# Editing a nanobody against a cupin type-2 domain-containing protein

The surface covered by this nanobody consisted mostly of loops, with a few strand residues alongside. On this part of the target, a cupin type-2 domain-containing protein, prolines and other nonpolar side chains were interspersed with acidic ones.

Target sequence: MAVIKAADAPRFELPGIEFTGLAAPSRGSGGLCTWRISVAPGVDSAPHTLDEDEVFMVTAGALRVTPDGEELSAGDAVVVLAGDPIAVRNAGSEPATAYIAIRAGFTPKMADGTAVDTPPWAR

Starting nanobody: QLQLVESGGGLVQAGGSMRLSCAASGTIFLYVMGWHRQAPGKQRELVAKIVSGSTNYDDSVKGRFTISRDNTKNTVYLQMNSLKVEDTAVYYCAAKLLWLKGDPYWGQGTQVTVSS

Predicted structure:
Amino acid sequence: MAVIKAADAPRFELPGIEFTGLAAPSRGSGGLCTWRISVAPGVDSAPHTLDEDEVFMVTAGALRVTPDGEELSAGDAVVVLAGDPIAVRNAGSEPATAYIAIRAGFTPKMADGTAVDTPPWAR
Amino acid sequence: QLQLVESGGGLVQAGGSMRLSCAASGTIFLYVMGWHRQAPGKQRELVAKIVSGSTNYDDSVKGRFTISRDNTKNTVYLQMNSLKVEDTAVYYCAAKLLWLKGDPYWGQGTQVTVSS
């Protein structure tokens, strides 16, 4: 059993997005990665894909997670299939938060086809 | 704001080698890091880029230049071998956020001069 306490969870930042690492191989989960994101108003990320299915579970605010997808609100979840584009947007005026779940060992791919190593919050 | 400082430029004879360094003020692993160059009278052009486990090079430098990174030092390198006079340029370090839209951050540049 592995407990990840909020005070000990690693945090990572991009402009307007904070990641909080939860379950991951380095933190006792061999099969699943989870993390939390907080997305500031006005964020509109560039598209990328993953080689595993990714689940977003929105807990606060409103968030779009695919380029042509509907806006999700608190309590909503979406499955973005492997190979389908992810582009996170918060068009609202308040921060949006979500939890993410995905199979461990996944790798992102950018729109130009560039492969990227597993993000550090998921290692 | 991520700040970038290049070093290692200077004068070198054709056929020689030189290593450029780009020190970043913060964590670089969430960025596409790159080296660009601008020769006199020419537009700035991409030389090499690196993101995680992937590298990409301009055809004119393939086999001669190697981009690498040290995430513990937040530093990116350009190892330049078999230098040619046409490699003479100001070399700029660039960082572009991996998953966000926006303009790259640029360093001040370091002059590389290759003499025959």

Residues are numbered sequentially along each chain, not by an antibody convention. All structures and outcomes were computed rather than measured, and each outcome reflects how a structure prediction model rated the variant's interface. Every step applied one edit to the best design so far, within the binding loops CDR1, CDR2 and CDR3, and only edits that came out ahead were carried forward.

## Step 1: G53→A

G53 in the binder's CDR2, which had no stable contact with the target, was changed to alanine. The variant scored level with the starting design. The added methyl group found no lasting partner either, which probably explains the tie.

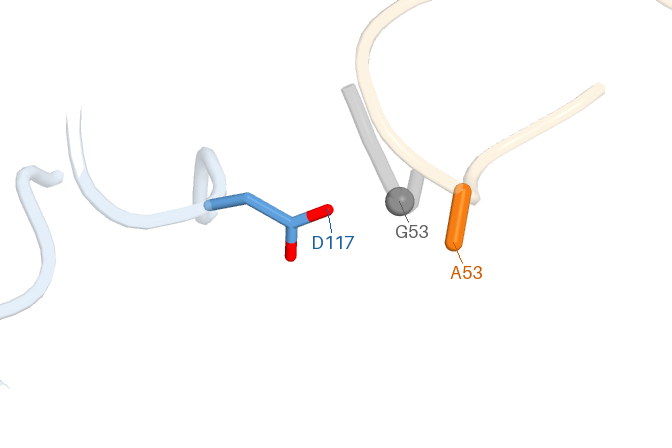
G53→A near target D117, with the old residue in gray, the new one in orange and the target in blue. Throughout, dashed lines are the polar contacts of just the one model drawn; some don't hold up in repeat predictions, and the text doesn't count them.

## Step 2: V51→I

V51 in CDR2 rested against target T114, and isoleucine extended it by one carbon. The modelled interface was essentially unchanged. I51 met the same threonine, so the extra bulk apparently added little.

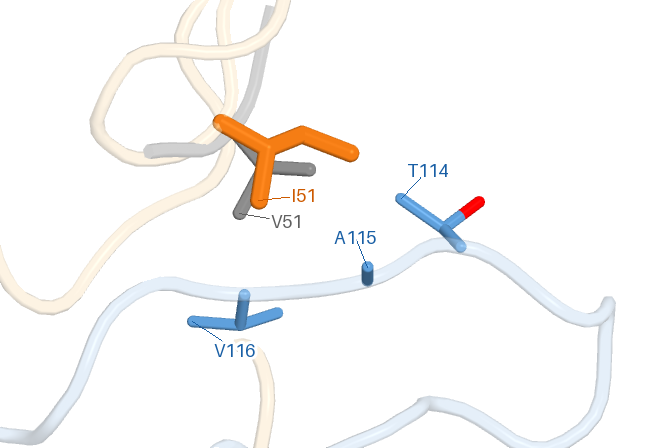
V51→I beside target T114, A115 and V116.

## Step 3: L97→F

L97 in CDR3, lying against target L14 and P15, became phenylalanine. The prediction hardly moved. The ring kept both partners, suggesting that either nonpolar side chain suited them. Elsewhere, binder F29 gained target W121, while binder L30 lost target L14 and W121, and binder W99 lost target P108.

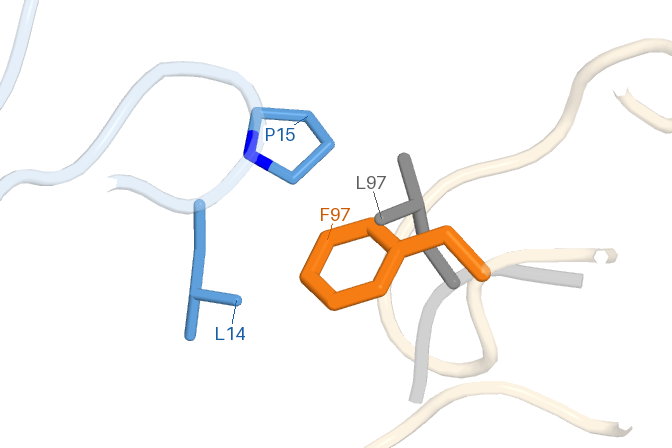
L97→F with target L14 and P15.

## Step 4: K101→N

K101 in CDR3 lay along target D44, S45 and A46 and formed a salt bridge with D44. With the shorter, neutral asparagine there, the design scored about the same. N101 made a hydrogen bond to the backbone of D44, which may have offset the lost charge pair.

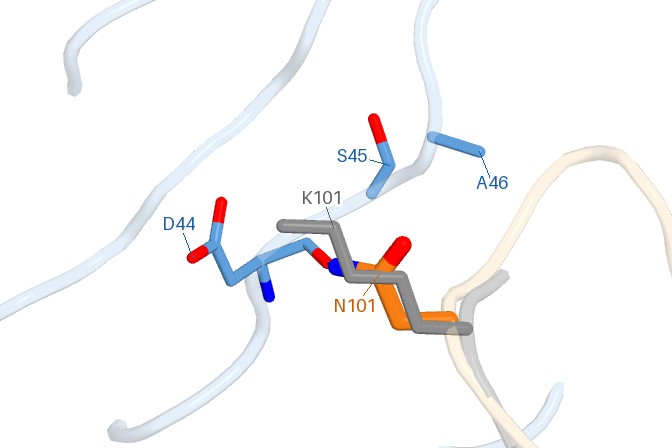
K101→N alongside target D44, S45 and A46.

## Step 5: S52→K

S52 in CDR2 touched target V116 and hydrogen-bonded to the backbone of target D117. When it was replaced by lysine, the modelled interface deteriorated, and serine was retained. The variant could not be placed reliably on the target, so its contacts offered no explanation. Possibly the long lysine did not fit where a small hydroxyl had approached the backbone.

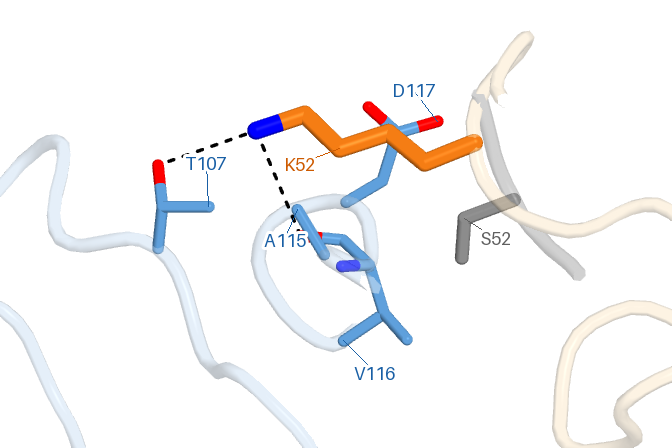
S52→K with target T107, A115, V116 and D117.

## Step 6: F29→Y

F29 in CDR1 leaned on target P120, and tyrosine added a hydroxyl to its ring. The variant came out even with the best design so far. Y29 touched target V116 and T118 through W121, and hydrogen-bonded to the backbone of D117. Meanwhile, binder L30 lost target W121, and binder W99 exchanged target P108 and W121 for I17 and S45. The gains and losses may have cancelled.

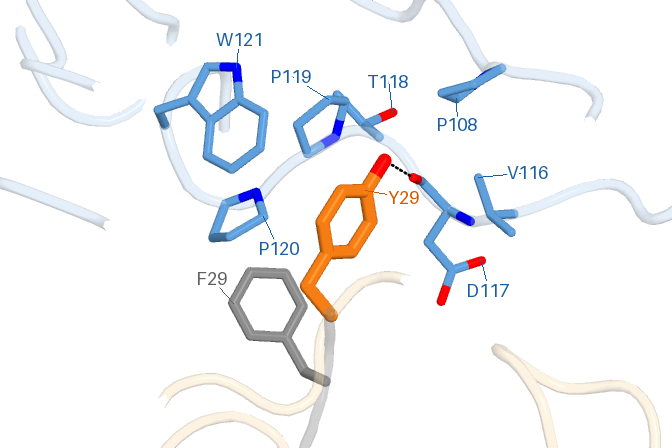
F29→Y with target P108 and the stretch from V116 to W121.

## Step 7: L100→Y

L100 in CDR3, in contact with target P15 and S45, was changed to tyrosine. The design scored neither clearly above nor below its parent. Y100 only grazed target A46, and binder W99 lost target P108. These sparser contacts did not explain the tie.

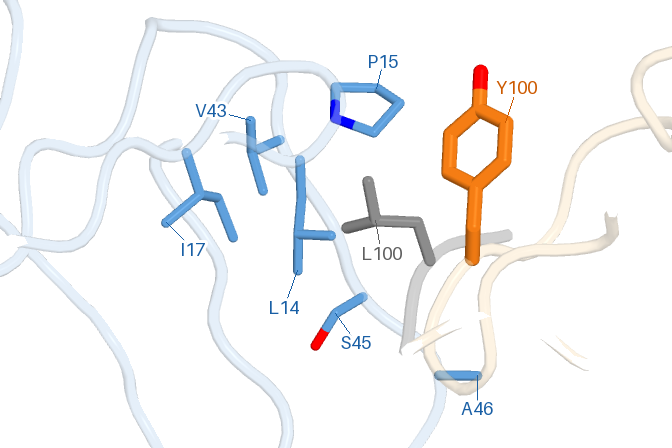
L100→Y near target P15, S45 and A46.

## Step 8: L30→D

L30 in CDR1 sat against target L14 and W121, and aspartate put a negative charge beside these nonpolar residues. The modelled interface held steady. D30 kept L14 but lost W121. The position may have been exposed enough for the carboxylate to remain in water.

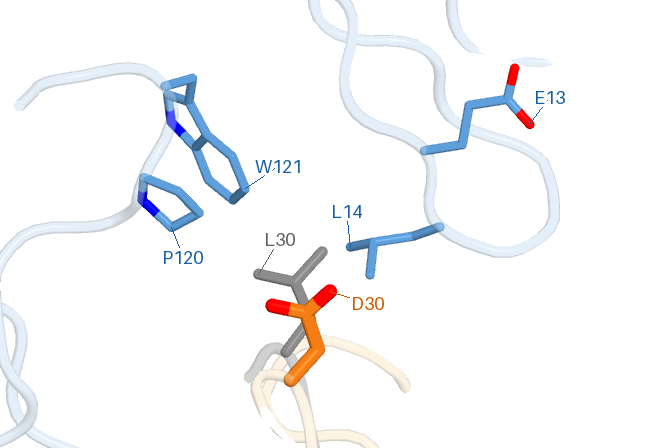
L30→D with target E13, L14, P120 and W121.

## Step 9: L30→Y

The same leucine, still beside target L14 and W121, next became tyrosine. Again the prediction was about level. Y30 kept both partners and also reached target P120. Since both a small acid and a large aromatic were tolerated, little seemed to depend on this side chain.

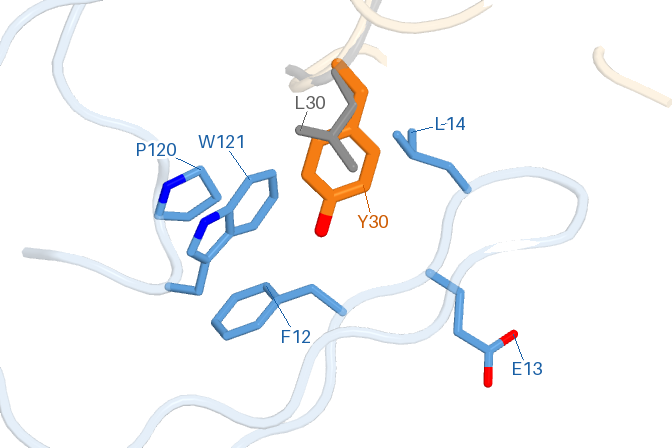
L30→Y beside target L14, P120 and W121.

## Step 10: S54→H

S54 in CDR2, which lacked a consistent target partner, was replaced by histidine. The variant was expected to bind about as well as before. H54 reached target A115 and V116 and hydrogen-bonded to D117. A hydrogen bond at an exposed edge often just replaces one to water, which may be why it brought no advantage.

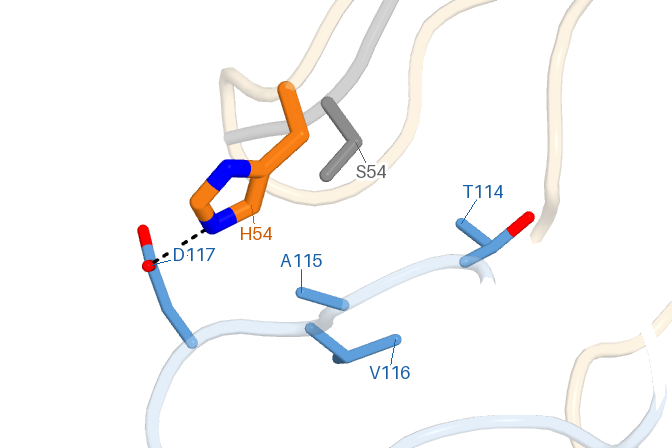
S54→H with target T114 through D117.

## Step 11: L100→M

Binder L100, touching target P15 and S45, was exchanged for the unbranched, more flexible methionine. This variant came out ahead in the prediction and became the best design so far. M100 settled against target L14, P15 and I17, while binder L30 gained target P120. A flexible chain probably followed this nonpolar patch more closely than the branched leucine or the rigid tyrosine ring could.

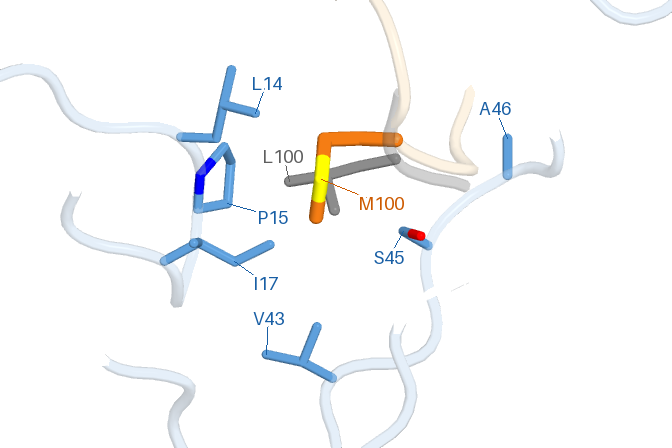
L100→M among target L14, P15, I17 and S45.

## Step 12: W99→Y

In the design carrying M100, W99 in CDR3 contacted target L14, H48, P108, M110, P119 and W121, and its backbone hydrogen-bonded to that of target A46. With tyrosine in its place, the modelled interface improved, and the edit was kept.

Y99 gave up P119 and W121 but preserved the other contacts, including the backbone bond, and binder M100 gained target S45. The smaller ring may have let the loop sit more comfortably while still filling the site.

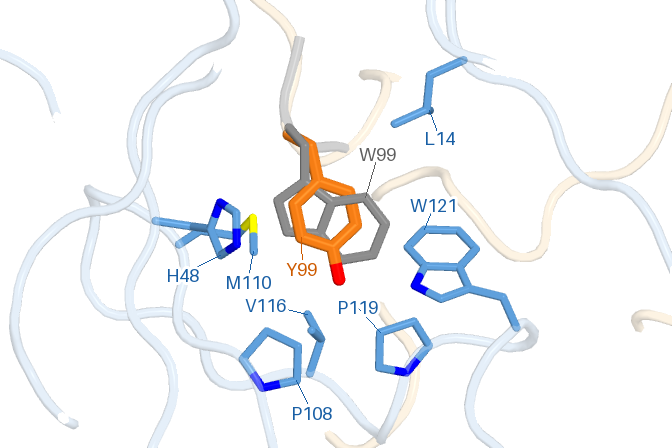
W99→Y amid target L14, H48, P108, M110, P119 and W121.

## Step 13: Y99→H

The new Y99, set among target L14, H48, P108 and M110 and backbone-bonded to A46, was changed to histidine. The variant scored far below the best design so far, so tyrosine stayed.

The binder shifted on the target. H99 touched M110 and hydrogen-bonded to target D112, but lost the other partners and the backbone bond. Binder F29 gained target V116, P119 and W121, whereas binder L30 lost target P120 and W121, and binder V51 lost target V116. Histidine was probably too small and polar for a site that both tryptophan and tyrosine could occupy.

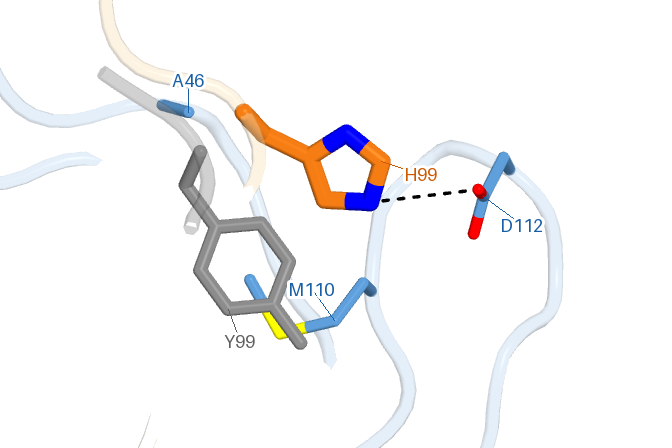
Y99→H with target A46, M110 and D112, the old binder superimposed on the new pose.

## Step 14: G53→D

In the design with M100 and Y99, binder G53 just brushed target D117. Changing it to aspartate left the prediction much as it was. D53 lay close to the like charge of D117, while binder S52 regained its hydrogen bond to that residue's backbone. Water may have screened the repulsion, or the bond may have compensated for it.

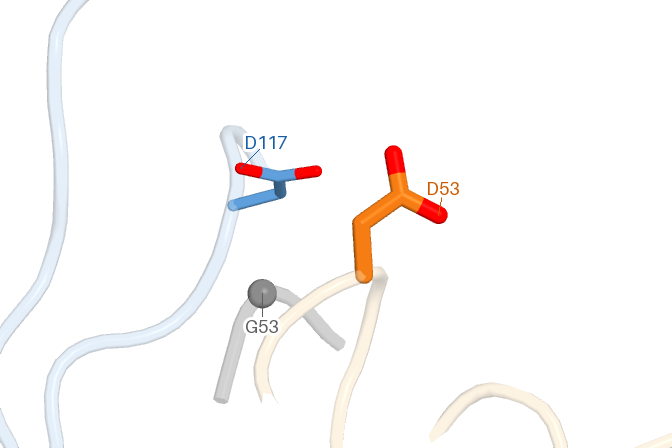
G53→D next to target D117.

## Step 15: L97→M

Binder L97, still against target L14 and P15, became methionine. The two designs scored alike. M97 kept the same partners, although binder M100 lost target S45. As with phenylalanine, nonpolar character seemed sufficient here, whatever the exact shape.

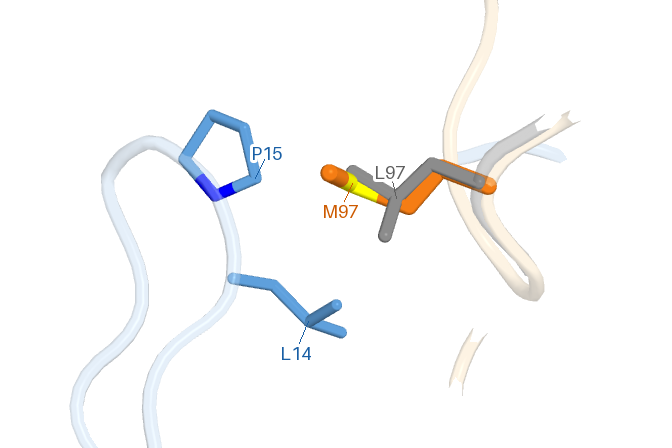
L97→M beside target L14 and P15.

## Step 16: G53→K

Binder G53, in glancing contact with target D117, was next replaced by the positively charged lysine. The modelled interface neither improved nor deteriorated appreciably. K53 only skimmed D117 and formed no salt bridge, while binder S52 gained target V116 and the bond to the D117 backbone. Position 53 was probably too peripheral for either charge to matter.

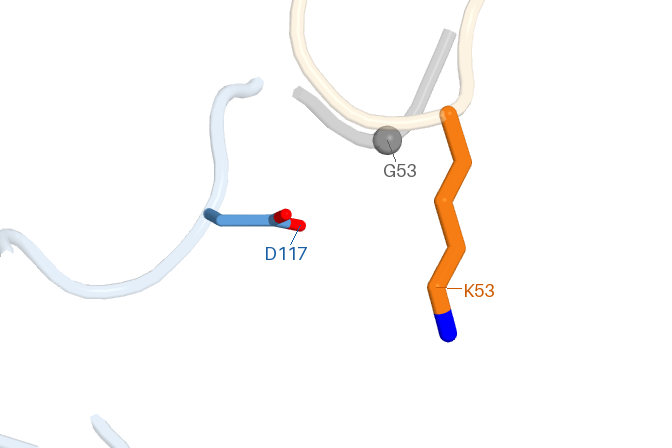
G53→K near target D117.

## Step 17: F29→L

Binder F29, resting on target P120, was changed to the smaller, nonaromatic leucine. The variant was expected to be a stronger binder, and the edit was kept. L29 still touched P120, and binder K49 in CDR2 gained a hydrogen bond to target T114. The local contact did not explain the gain, although a side chain smaller than phenylalanine or tyrosine may have allowed the binder to settle differently.

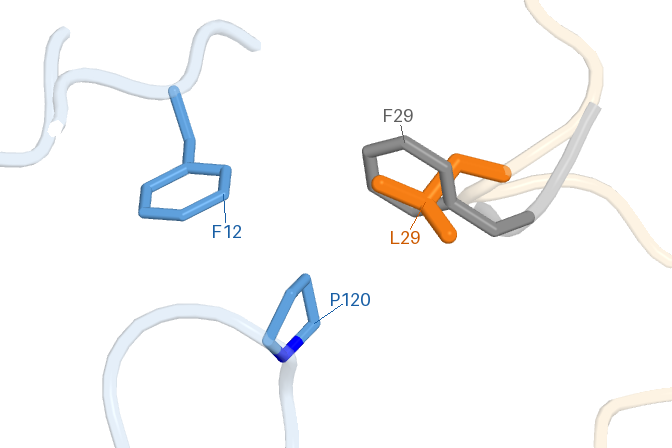
F29→L with target F12 and P120.

## What this target wants from a binder

The best design overall combined L100→M, W99→Y and F29→L. It scored far above the starting design, and its interface was predicted with confidence.

Final nanobody: QLQLVESGGGLVQAGGSMRLSCAASGTILLYVMGWHRQAPGKQRELVAKIVSGSTNYDDSVKGRFTISRDNTKNTVYLQMNSLKVEDTAVYYCAAKLLYMKGDPYWGQGTQVTVSS

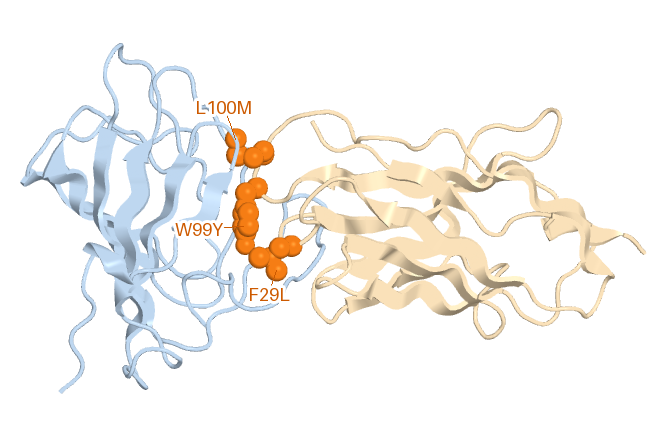
The final complex, with the target in pale blue, the binder in pale orange and side chains that differ from the start as orange spheres.

The predictions favored an interface centered on CDR3. At binder position 99 they preferred tyrosine to tryptophan, with the ring among target L14, H48, P108 and M110 and the backbone bonded to A46. At position 100 they preferred flexible methionine, which finally lay against target L14, P15 and S45. Position 97 accepted each nonpolar side chain tried, and the unedited L98 covered target M110 and V116. Binder K101 paired with target D44, although asparagine served about as well.

In the other loops, the predictions favored leucine at position 29 against target P120 and a small serine at 52 beside target D117. Binder K49, also unedited, formed a salt bridge with target D112 and a hydrogen bond with T114. Binder positions 30, 51, 53 and 54 were indifferent to the edits tried, even those that added contacts. The choices to avoid, according to the predictions, were lysine at 52 and, above all, the smaller, polar histidine at 99.